# Tuning a minibinder against a bacterial repressor

The target is a transcriptional repressor from Betaproteobacteria.

Target sequence: MAFVYCMDEQRNYCFSLSRFPDEQRIEVMVRDQLVCKVDDVSMTLDGRTMRVALDSTVAARLDGESSYVIELNATEEDLLGVRAALQKIFEGRSGLRIVESGER

Starting binder: LIEKIVKILKLFKKILKKAKKKGDEKKEQKAKNLFYEMIRGARKDVIYFEEEEEEEELEEFAKKLAENAYSEEEYEKRLNNIEKKMEEILKELN

The two are predicted to dock like this:
């Protein structure tokens, strides 16, 4: 089991991805209540920035938002943990891209 | 407080396994909703988890959740309710 849950307190809005045991699909949840199970998600992790693109069918099943830019308020250690969780969530899928800065 | 979170995580994993084997999607979703209630209660900007077999990693995750709770008293009340509901789900699956 793996998940990443992101909360924007100013907007009272959340975005999360989960991969539950024995489940082959990724579960996308927004606003704590709107859930959609998908085979893959387009996501880029670039430093502290998560960029998500959902196709229009998935967006319509949620709240209509198809593009997310999420700035993670996290330590370097937490970013490594988020990266590991995302890699587990996307195991067997091709939608995850992690951008390395190339330093260290 | 940390012990309570670990217990809930263990109950959740048991419920997911059992509900999946029985094909009980309603109880599976109930347990997921309770799990997310626990996560929301921590009110941290970013929360992540990757399942490991070691107890220490469950405790480390539980510690991070507990440290970010906006009110330990209110969070513990939420966790007590969540634990009770998860125990009821598990009992119904037996």
């Amino acid at each position: 089991m793996a998940f990443v849950y992101c909360m924007d307190e100013q907007r009272n809005y959340c975005f999360s991805l989960s991969r539950f045991p024995d489940e082959q699909r990724i579960e996308v949840m927004v606003r704590d209540q709107l859930v959609c199970k998908v085979d893959d998600v387009s996501m880029t992790l670039d430093g502290r920035t998560m960029r998500v693109a959902l196709d229009s069918t998935v967006a319509a099943r949620l709240d209509g938002e198809s593009s997310y830019v999420i700035e993670l308020n996290a330590t370097e250690e937490d970013l490594l943990g988020v990266r590991a969780a995302l890699q587990k969530i996307f195991e067997g899928r091709s939608g995850l891209r992690i951008v390395e800065s190339g330093e260290r | 407080l940390i012990e309570k979170i670990v217990k809930i995580l263990k109950l959740f994993k048991k419920i997911l396994k059992k509900a999946k084997k029985k094909g009980d999607e309603k109880k599976e979703q109930k347990a997921k909703n309770l799990f997310y209630e626990m996560i929301r209660g921590a009110r941290k900007d970013v929360i992540y988890f990757e399942e490991e077999e070691e107890e220490e990693e469950l405790e480390e995750f539980a510690k991070k959740l507990a440290e970010n709770a906006y009110s330990e008293e209110e969070y513990e009340k939420r966790l007590n309710n969540i634990e009770k509901k998860m125990e009821e789900i598990l009992k119904e699956l037996n």

All structures and binding outcomes here are computed predictions, not measurements.

## Trial 1: I39L and F61L

True or false: with I39L and F61L, the binder binds less well than the starting design, our first reference. False; it is predicted to bind better, and this variant becomes the reference.

Both binder leucines keep their predecessors' partners: Leu39 rests against target Phe3 and Tyr5, and Leu61 against target Phe3. Leucine may fit this aromatic patch better, though neither mutation is tested alone. Binder Tyr36 also moves its hydrogen bond from target Ser18 to Glu27.

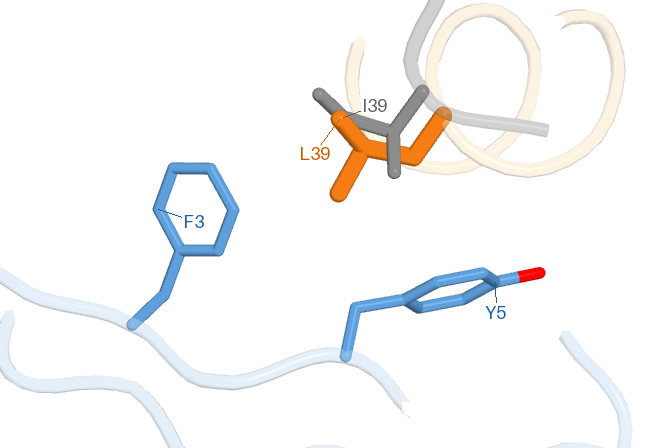
I39L beside target Phe3 and Tyr5, with the old side chain gray, the new one orange and target residues blue. The close-ups each come from a single predicted structure, whose polar contacts are dashed; the text goes by what most predictions agree on, which may be fewer bonds.

## Trial 2: Q29R, F49H and E51D

Do Q29R, F49H and E51D make this binder stickier? No, it is predicted to be about equally sticky, so the reference stays.

Binder Arg29 forms a salt bridge with target Glu27, which glutamine only grazed. Binder His49 preserves the backbone hydrogen bond to target Phe3, but Asp51 loses the one to target Met1. Gain and loss may cancel.

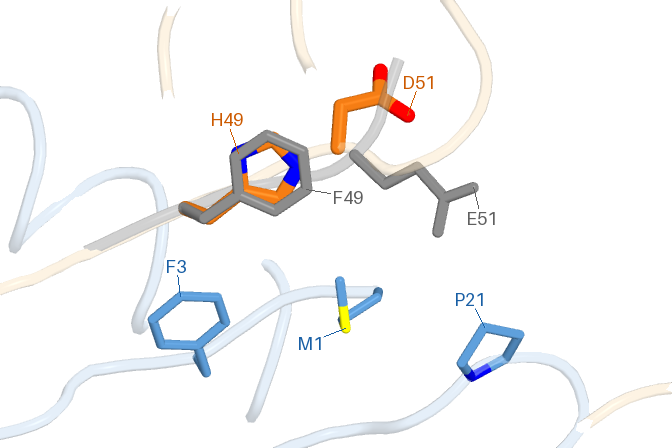
F49H and E51D with target Met1, Phe3 and Pro21.

## Trial 3: Q29W and E51M

How does predicted affinity change with Q29W and E51M? It falls, and both are dropped.

Binder Trp29 leans on target Val35, while Met51 keeps the backbone bond to target Met1. Neither obviously explains the decline. The cost may lie elsewhere, as binder Phe35 and Tyr36 both lose touch with target Phe20.

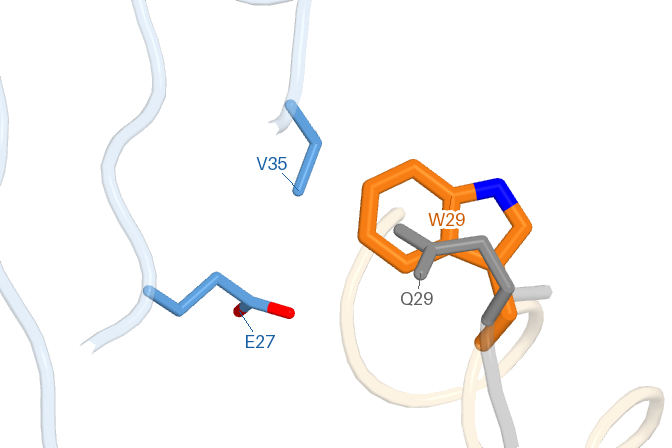
Q29W with target Glu27 and Val35.

## Trial 4: R40Q and D45Y

Would you expect R40Q and D45Y to loosen the binder's hold? Yes, the modelled hold loosens, and the reference stands.

Neutral binder Gln40 gives up arginine's salt bridge to target Asp32 and hydrogen bond to target Asn12. Binder Tyr45 keeps the backbone bond to target Met7 but loses aspartate's hydrogen bond to target Asn73. This polar region seems to want matched partners, beyond simple contact.

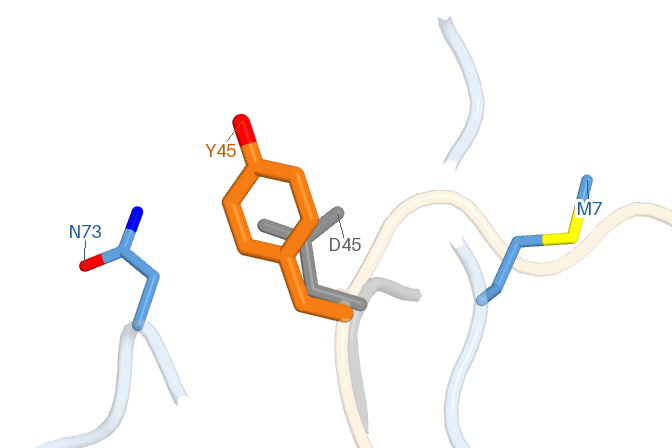
D45Y with target Met7 and Asn73.

## Trial 5: K20M, E51D and E53D

How does the K20M, E51D and E53D variant fare against the reference? About equally in the prediction, so it is not kept.

Binder Met20 still touches target Asp22 but cannot form lysine's salt bridge with target Glu23. A new bridge from binder Glu28 to target Lys37 may compensate. Binder Asp51 retains its backbone bond this time, and position 53 makes no lasting contact either way.

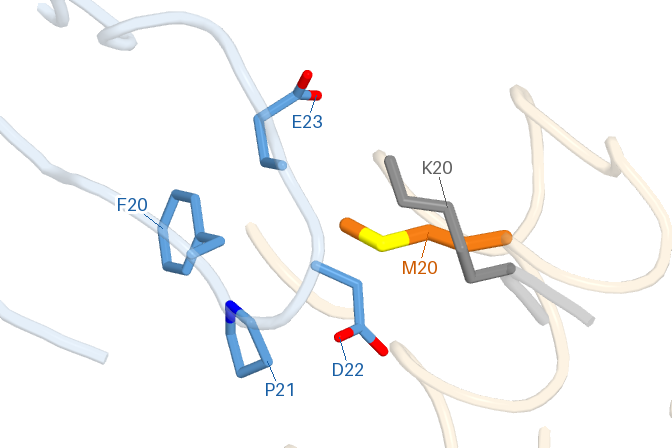
K20M with target Phe20, Pro21, Asp22 and Glu23.

## Trial 6: F12Y and F35N

True or false: with F12Y and F35N, the binder no longer binds as well as the reference. True; predicted binding is far worse, and both are discarded.

In the reference, binder Phe12 and Phe35 meet target Phe20, and Phe35 also reaches target Phe3. Adding polar groups plausibly disrupts this oily cluster, but the variant cannot be placed reliably on the target, so its contacts are unknown.

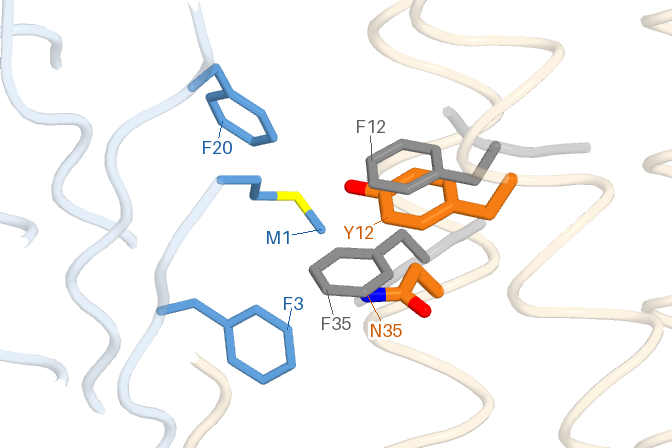
F12Y and F35N with target Met1, Phe3 and Phe20.

## Trial 7: K20S and E50D

Do K20S and E50D make the binder stickier? No, it is predicted to be less sticky, and neither is kept.

Binder Ser20 loses the salt bridge to target Glu23 and only brushes target Asp22. Binder Asp50 touches target Ala85 where glutamate touched Ala84. Both side chains are shorter, so lost reach may be the problem.

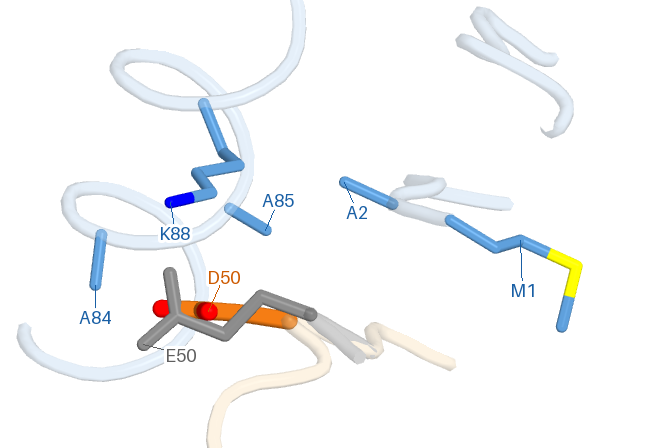
E50D with target Met1, Ala2, Ala84, Ala85 and Lys88.

## Trial 8: Y48A, F49H and E51D

What happens to predicted affinity with Y48A, F49H and E51D? It rises, and all three enter the reference.

Binder Tyr48 lay against target Asp78, Gly81 and Val82, hydrogen bonding to Asp78; alanine keeps only the Val82 contact. Binder His49 and Asp51 maintain their backbone bonds, while Glu50 gains contact with target Ala2 and binder Lys13 with target Met1.

Perhaps removing the bulky ring lets the binder's strand settle beside the target helix. F49H and E51D brought no net gain in trial 2, which points toward Y48A without isolating it.

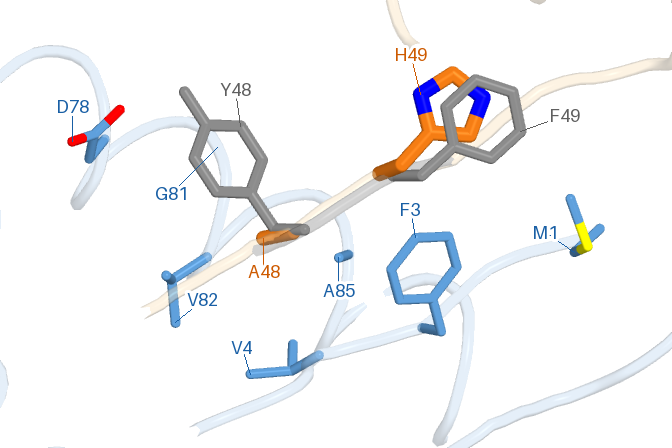
Y48A and F49H with target Met1, Phe3, Asp78, Gly81 and Val82.

## Trial 9: K20R and H49F

Would you expect K20R and H49F to loosen the hold? Yes, it is predicted to loosen, so the reference is unchanged.

Binder Arg20 trades the salt bridge with target Glu23 for hydrogen bonds to the backbone of target Pro21 and Asp22. Binder Phe49 regains contact with target Met1, but binder Tyr36 leaves target Phe20. The additions apparently do not repay the losses.

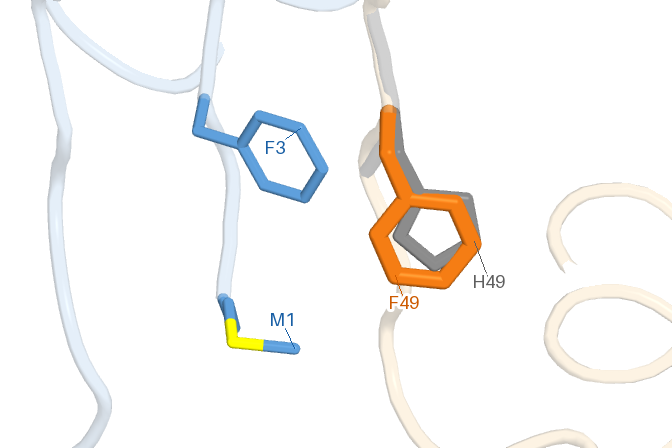
H49F with target Met1 and Phe3.

## Trial 10: F12Y, I47V and H49L

How does the binder fare with F12Y, I47V and H49L? Far worse than the reference in predicted binding, and none is kept.

Binder Tyr12 shifts from target Phe20 to Met1. The smaller binder Val47 keeps its backbone bond to target Tyr5 but no longer nestles against that residue, while Leu49 matches histidine's contacts. Thinner coverage of the target's aromatic rings is a likely cause.

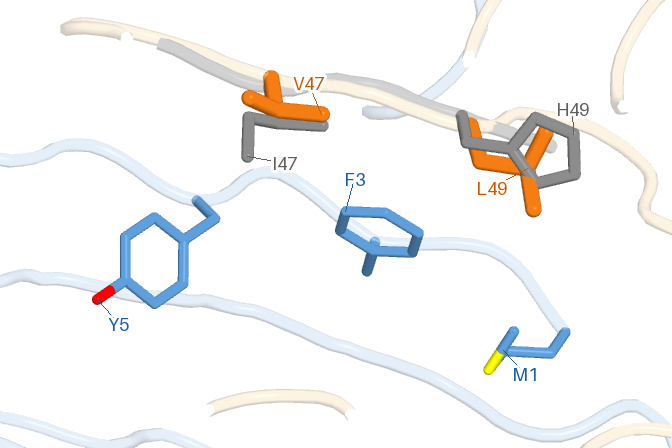
H49L and I47V with target Met1, Phe3 and Tyr5.

## Trial 11: F35A, R43F and D45E

True or false: F35A, R43F and D45E leave the binder weaker than the reference. True, far weaker by prediction, so they are dropped.

Binder Ala35 loses the ring that spanned target Met1, Phe3 and Phe20, probably leaving a cavity. In the binder's loop, Phe43 cannot replace arginine's salt bridge to target Glu9, and Glu45 loses the hydrogen bond to target Asn73. Each loss could contribute.

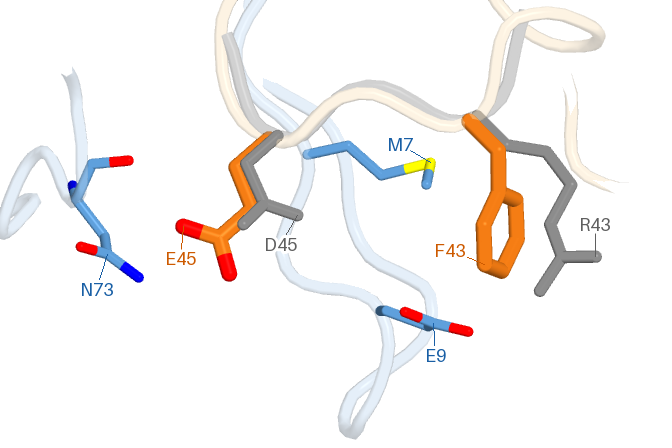
D45E and R43F with target Met7, Glu9 and Asn73.

## Trial 12: N33S, L39F and D51E

Is the binder stickier with N33S, L39F and D51E? No, it is computed to be less sticky, and the reference stays.

Binder Ser33 lets go of target Gln33, while binder Phe39 and Glu51 keep their partners. Nearby, binder Arg40, Arg43 and Asp45 lose polar links to target Asn12, Glu9 and Asn73, respectively. The larger ring at 39 may nudge that stretch out of place.

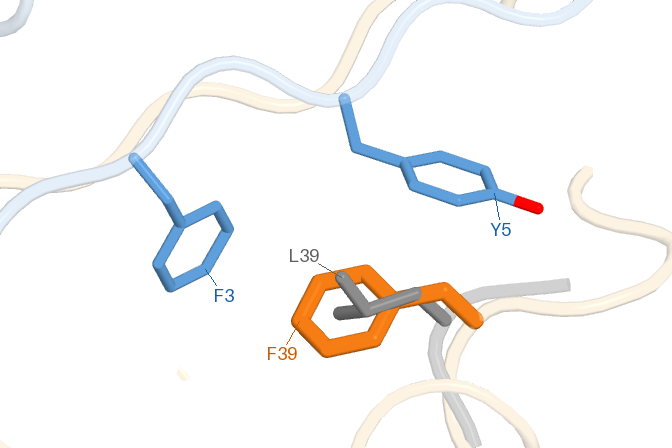
L39F with target Phe3 and Tyr5.

## Trial 13: K20M and Q29R

How does predicted affinity respond to K20M and Q29R? It holds steady, so neither is carried forward.

Binder Met20 gives up the salt bridge to target Glu23, but binder Lys32 picks one up, and Arg29 pairs with target Glu27. Positive charge moves around the same acidic patch, apparently in an even exchange.

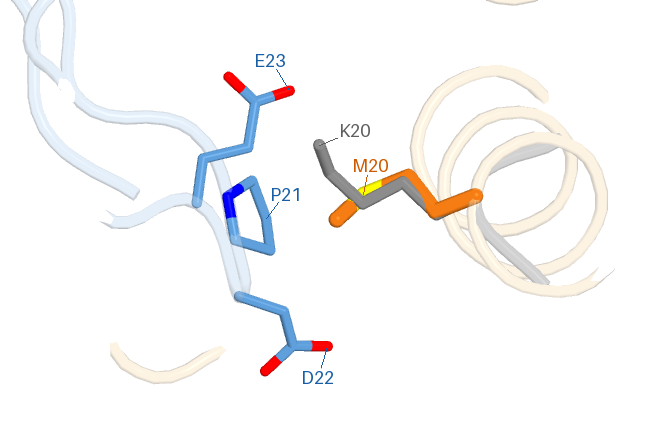
K20M with target Pro21, Asp22 and Glu23.

## Trial 14: D45E, V46P and H49F

Would you expect D45E, V46P and H49F to weaken the binder's grip? Yes, the predicted grip is far weaker, and all are set aside.

Binder Glu45 loses the bonds to target Met7 and Asn73 and ends up near the like-charged target Asp78. Binder Pro46 still touches target Leu72, but proline restricts the backbone and may distort the start of the strand. Binder Phe49 again adds contact with target Met1.

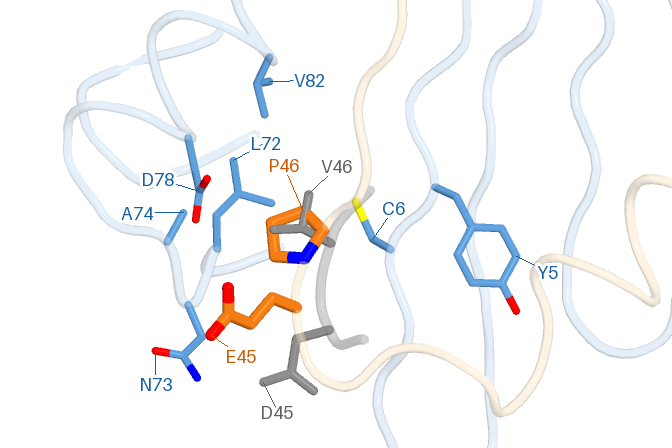
V46P and D45E with target Tyr5, Leu72, Asn73, Ala74 and Asp78.

## Trial 15: L16F, K20I and L39S

How does the L16F, K20I and L39S variant compare with the reference? It is predicted to fare far worse and is discarded.

Binder Phe16 extends its reach from target Phe20 to Pro21 and Glu23, but binder Ile20 forfeits the salt bridge. Small, polar binder Ser39 loses target Phe3 and scarcely reaches target Tyr5, probably leaving that hydrophobic patch poorly covered.

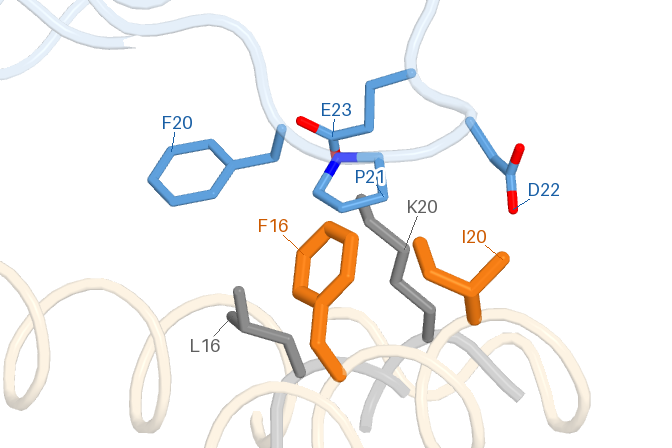
L16F and K20I with target Phe20, Pro21, Asp22 and Glu23.

## Trial 16: Q29R, E53D and E76K

True or false: with Q29R, E53D and E76K, the binder falls short of the reference. False; predicted binding improves, making this the new reference.

Binder Arg29 pairs with target Glu27 and lies against target Val35, while binder Lys20 and Lys32 both bridge to target Glu23. Binder Asp53 and Lys76 make no persistent contact, although E76K may help by making the binder less negative. Q29R also appeared in the ties of trials 2 and 13, so the credit belongs to the combination.

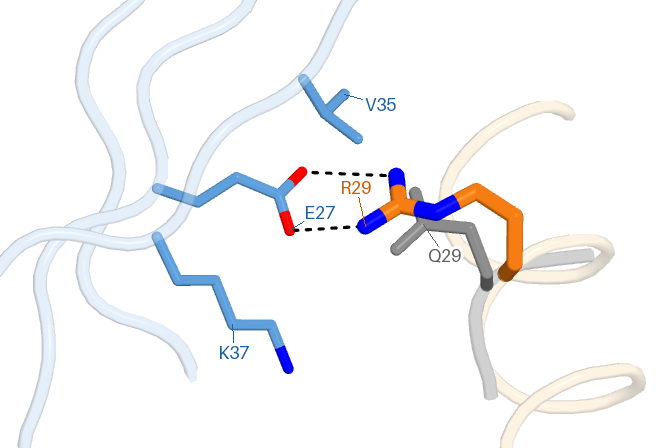
Q29R with target Glu27, Val35 and Lys37.

## Trial 17: F12G, E50A and E52K

Do F12G, E50A and E52K make the binder stickier? No, less sticky according to the prediction, so none is adopted.

Binder Gly12 has no side chain to offer target Phe20 and may destabilize its own helix. Binder Ala50 no longer reaches target Ala2 or Ala84, and reversing the charge at binder position 52 removes a salt bridge with target Lys88.

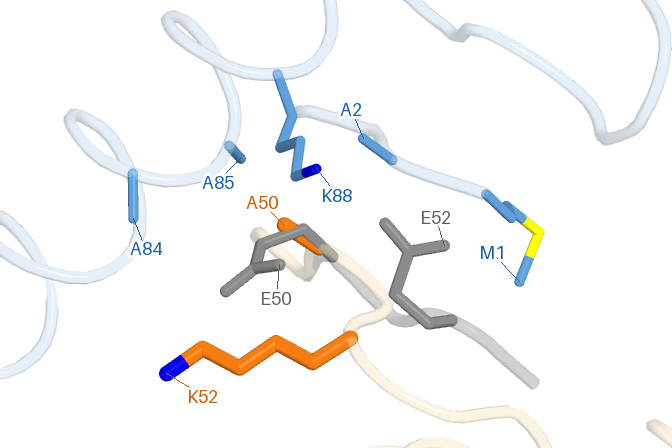
E50A and E52K with target Met1, Ala2, Ala84, Ala85 and Lys88.

## Trial 18: F35W and E50S

What do F35W and E50S do to predicted affinity? It falls sharply, and the reference stands.

Binder Trp35 touches the same target residues as phenylalanine, while Ser50 loses target Ala2 and Ala84. These contacts hardly explain so large a drop. Tryptophan may crowd the aromatic cluster, where binder Tyr36 loses contact with target Phe20.

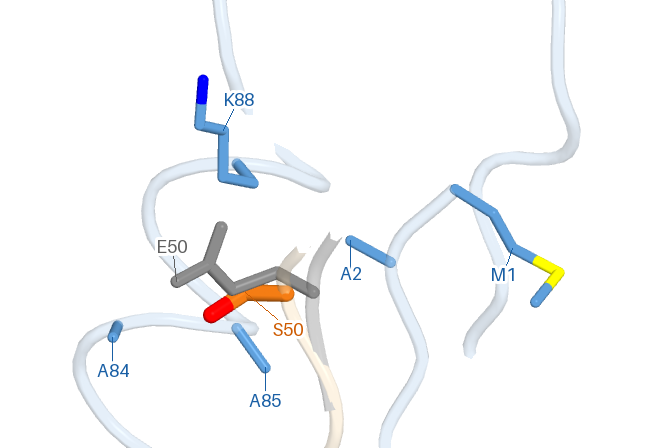
E50S with target Met1, Ala2, Ala84, Ala85 and Lys88.

## Trial 19: R29V, I47Y and A48F

Would you expect R29V, I47Y and A48F to loosen the hold? Yes, the modelled hold loosens greatly, and they are not kept.

Binder Val29 loses the salt bridge to target Glu27. Binder Tyr47 abandons its backbone bond with target Tyr5 and moves to target Asp78, Gly81 and Val82, where binder Tyr48 once sat. Binder Phe48 now makes a backbone bond to target Phe3, previously the job of position 49. The strand appears to have slipped by one residue.

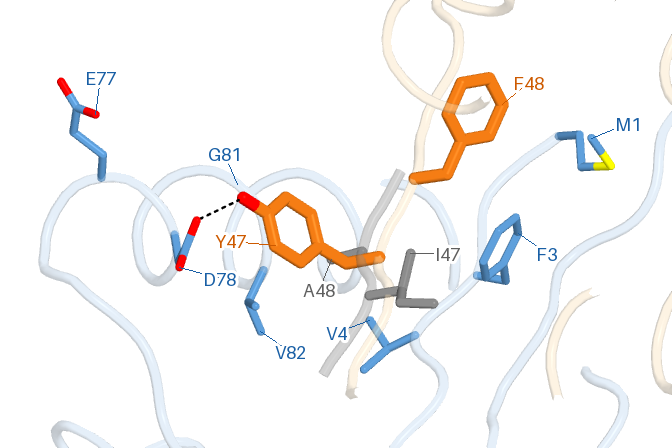
I47Y and A48F with target Met1, Phe3, Val4, Asp78, Gly81 and Val82.

## What this target wants from a binder

The best design is the reference from trial 16, carrying Q29R, I39L, Y48A, F49H, E51D, E53D, F61L and E76K. It is predicted to bind far better than the start, and its interface is modelled with confidence.

Final binder: LIEKIVKILKLFKKILKKAKKKGDEKKERKAKNLFYEMLRGARKDVIAHEDEDEEEELEELAKKLAENAYSEEEYKKRLNNIEKKMEEILKELN

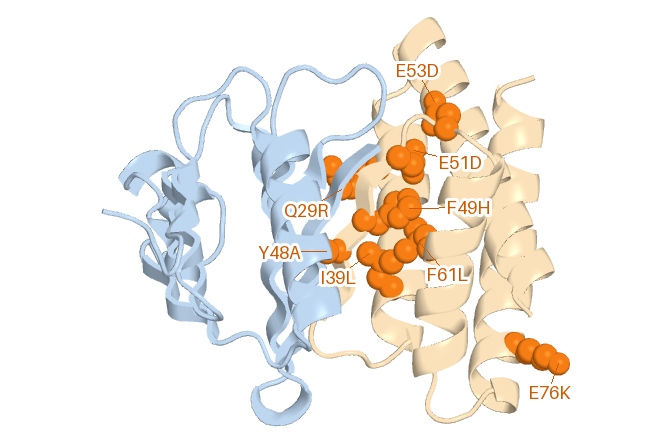
The final complex, with the target pale blue, the binder pale orange and side chains that differ from the start as orange spheres.

The predictions favor a binder strand paired with the target's first strand, through backbone bonds from binder positions 45, 47, 49 and 51 to target Met7, Tyr5, Phe3 and Met1. The preferred combination has Asp45, Ile47, a small Ala48 and His49, with either acidic residue plausible at 51.

Beside the strand, they favor closely fitted hydrophobic side chains over target Phe3, Tyr5 and Phe20: phenylalanine at binder positions 12 and 35, and leucine at 16, 39 and 61. Around the rim they favor complementary charges. Binder Lys20, Arg29 and Lys32 face target Glu23 and Glu27, binder Arg40 and Arg43 face target Asp32 and Glu9, and binder Glu50 and Glu52 lie by target Lys88.

Because every trial combines mutations, advice on single positions remains an inference. Still, the predictions argue against small or polar replacements in the hydrophobic cluster, larger rings at binder positions 35, 39 or 47, proline in the strand, and removing salt bridges without replacing them.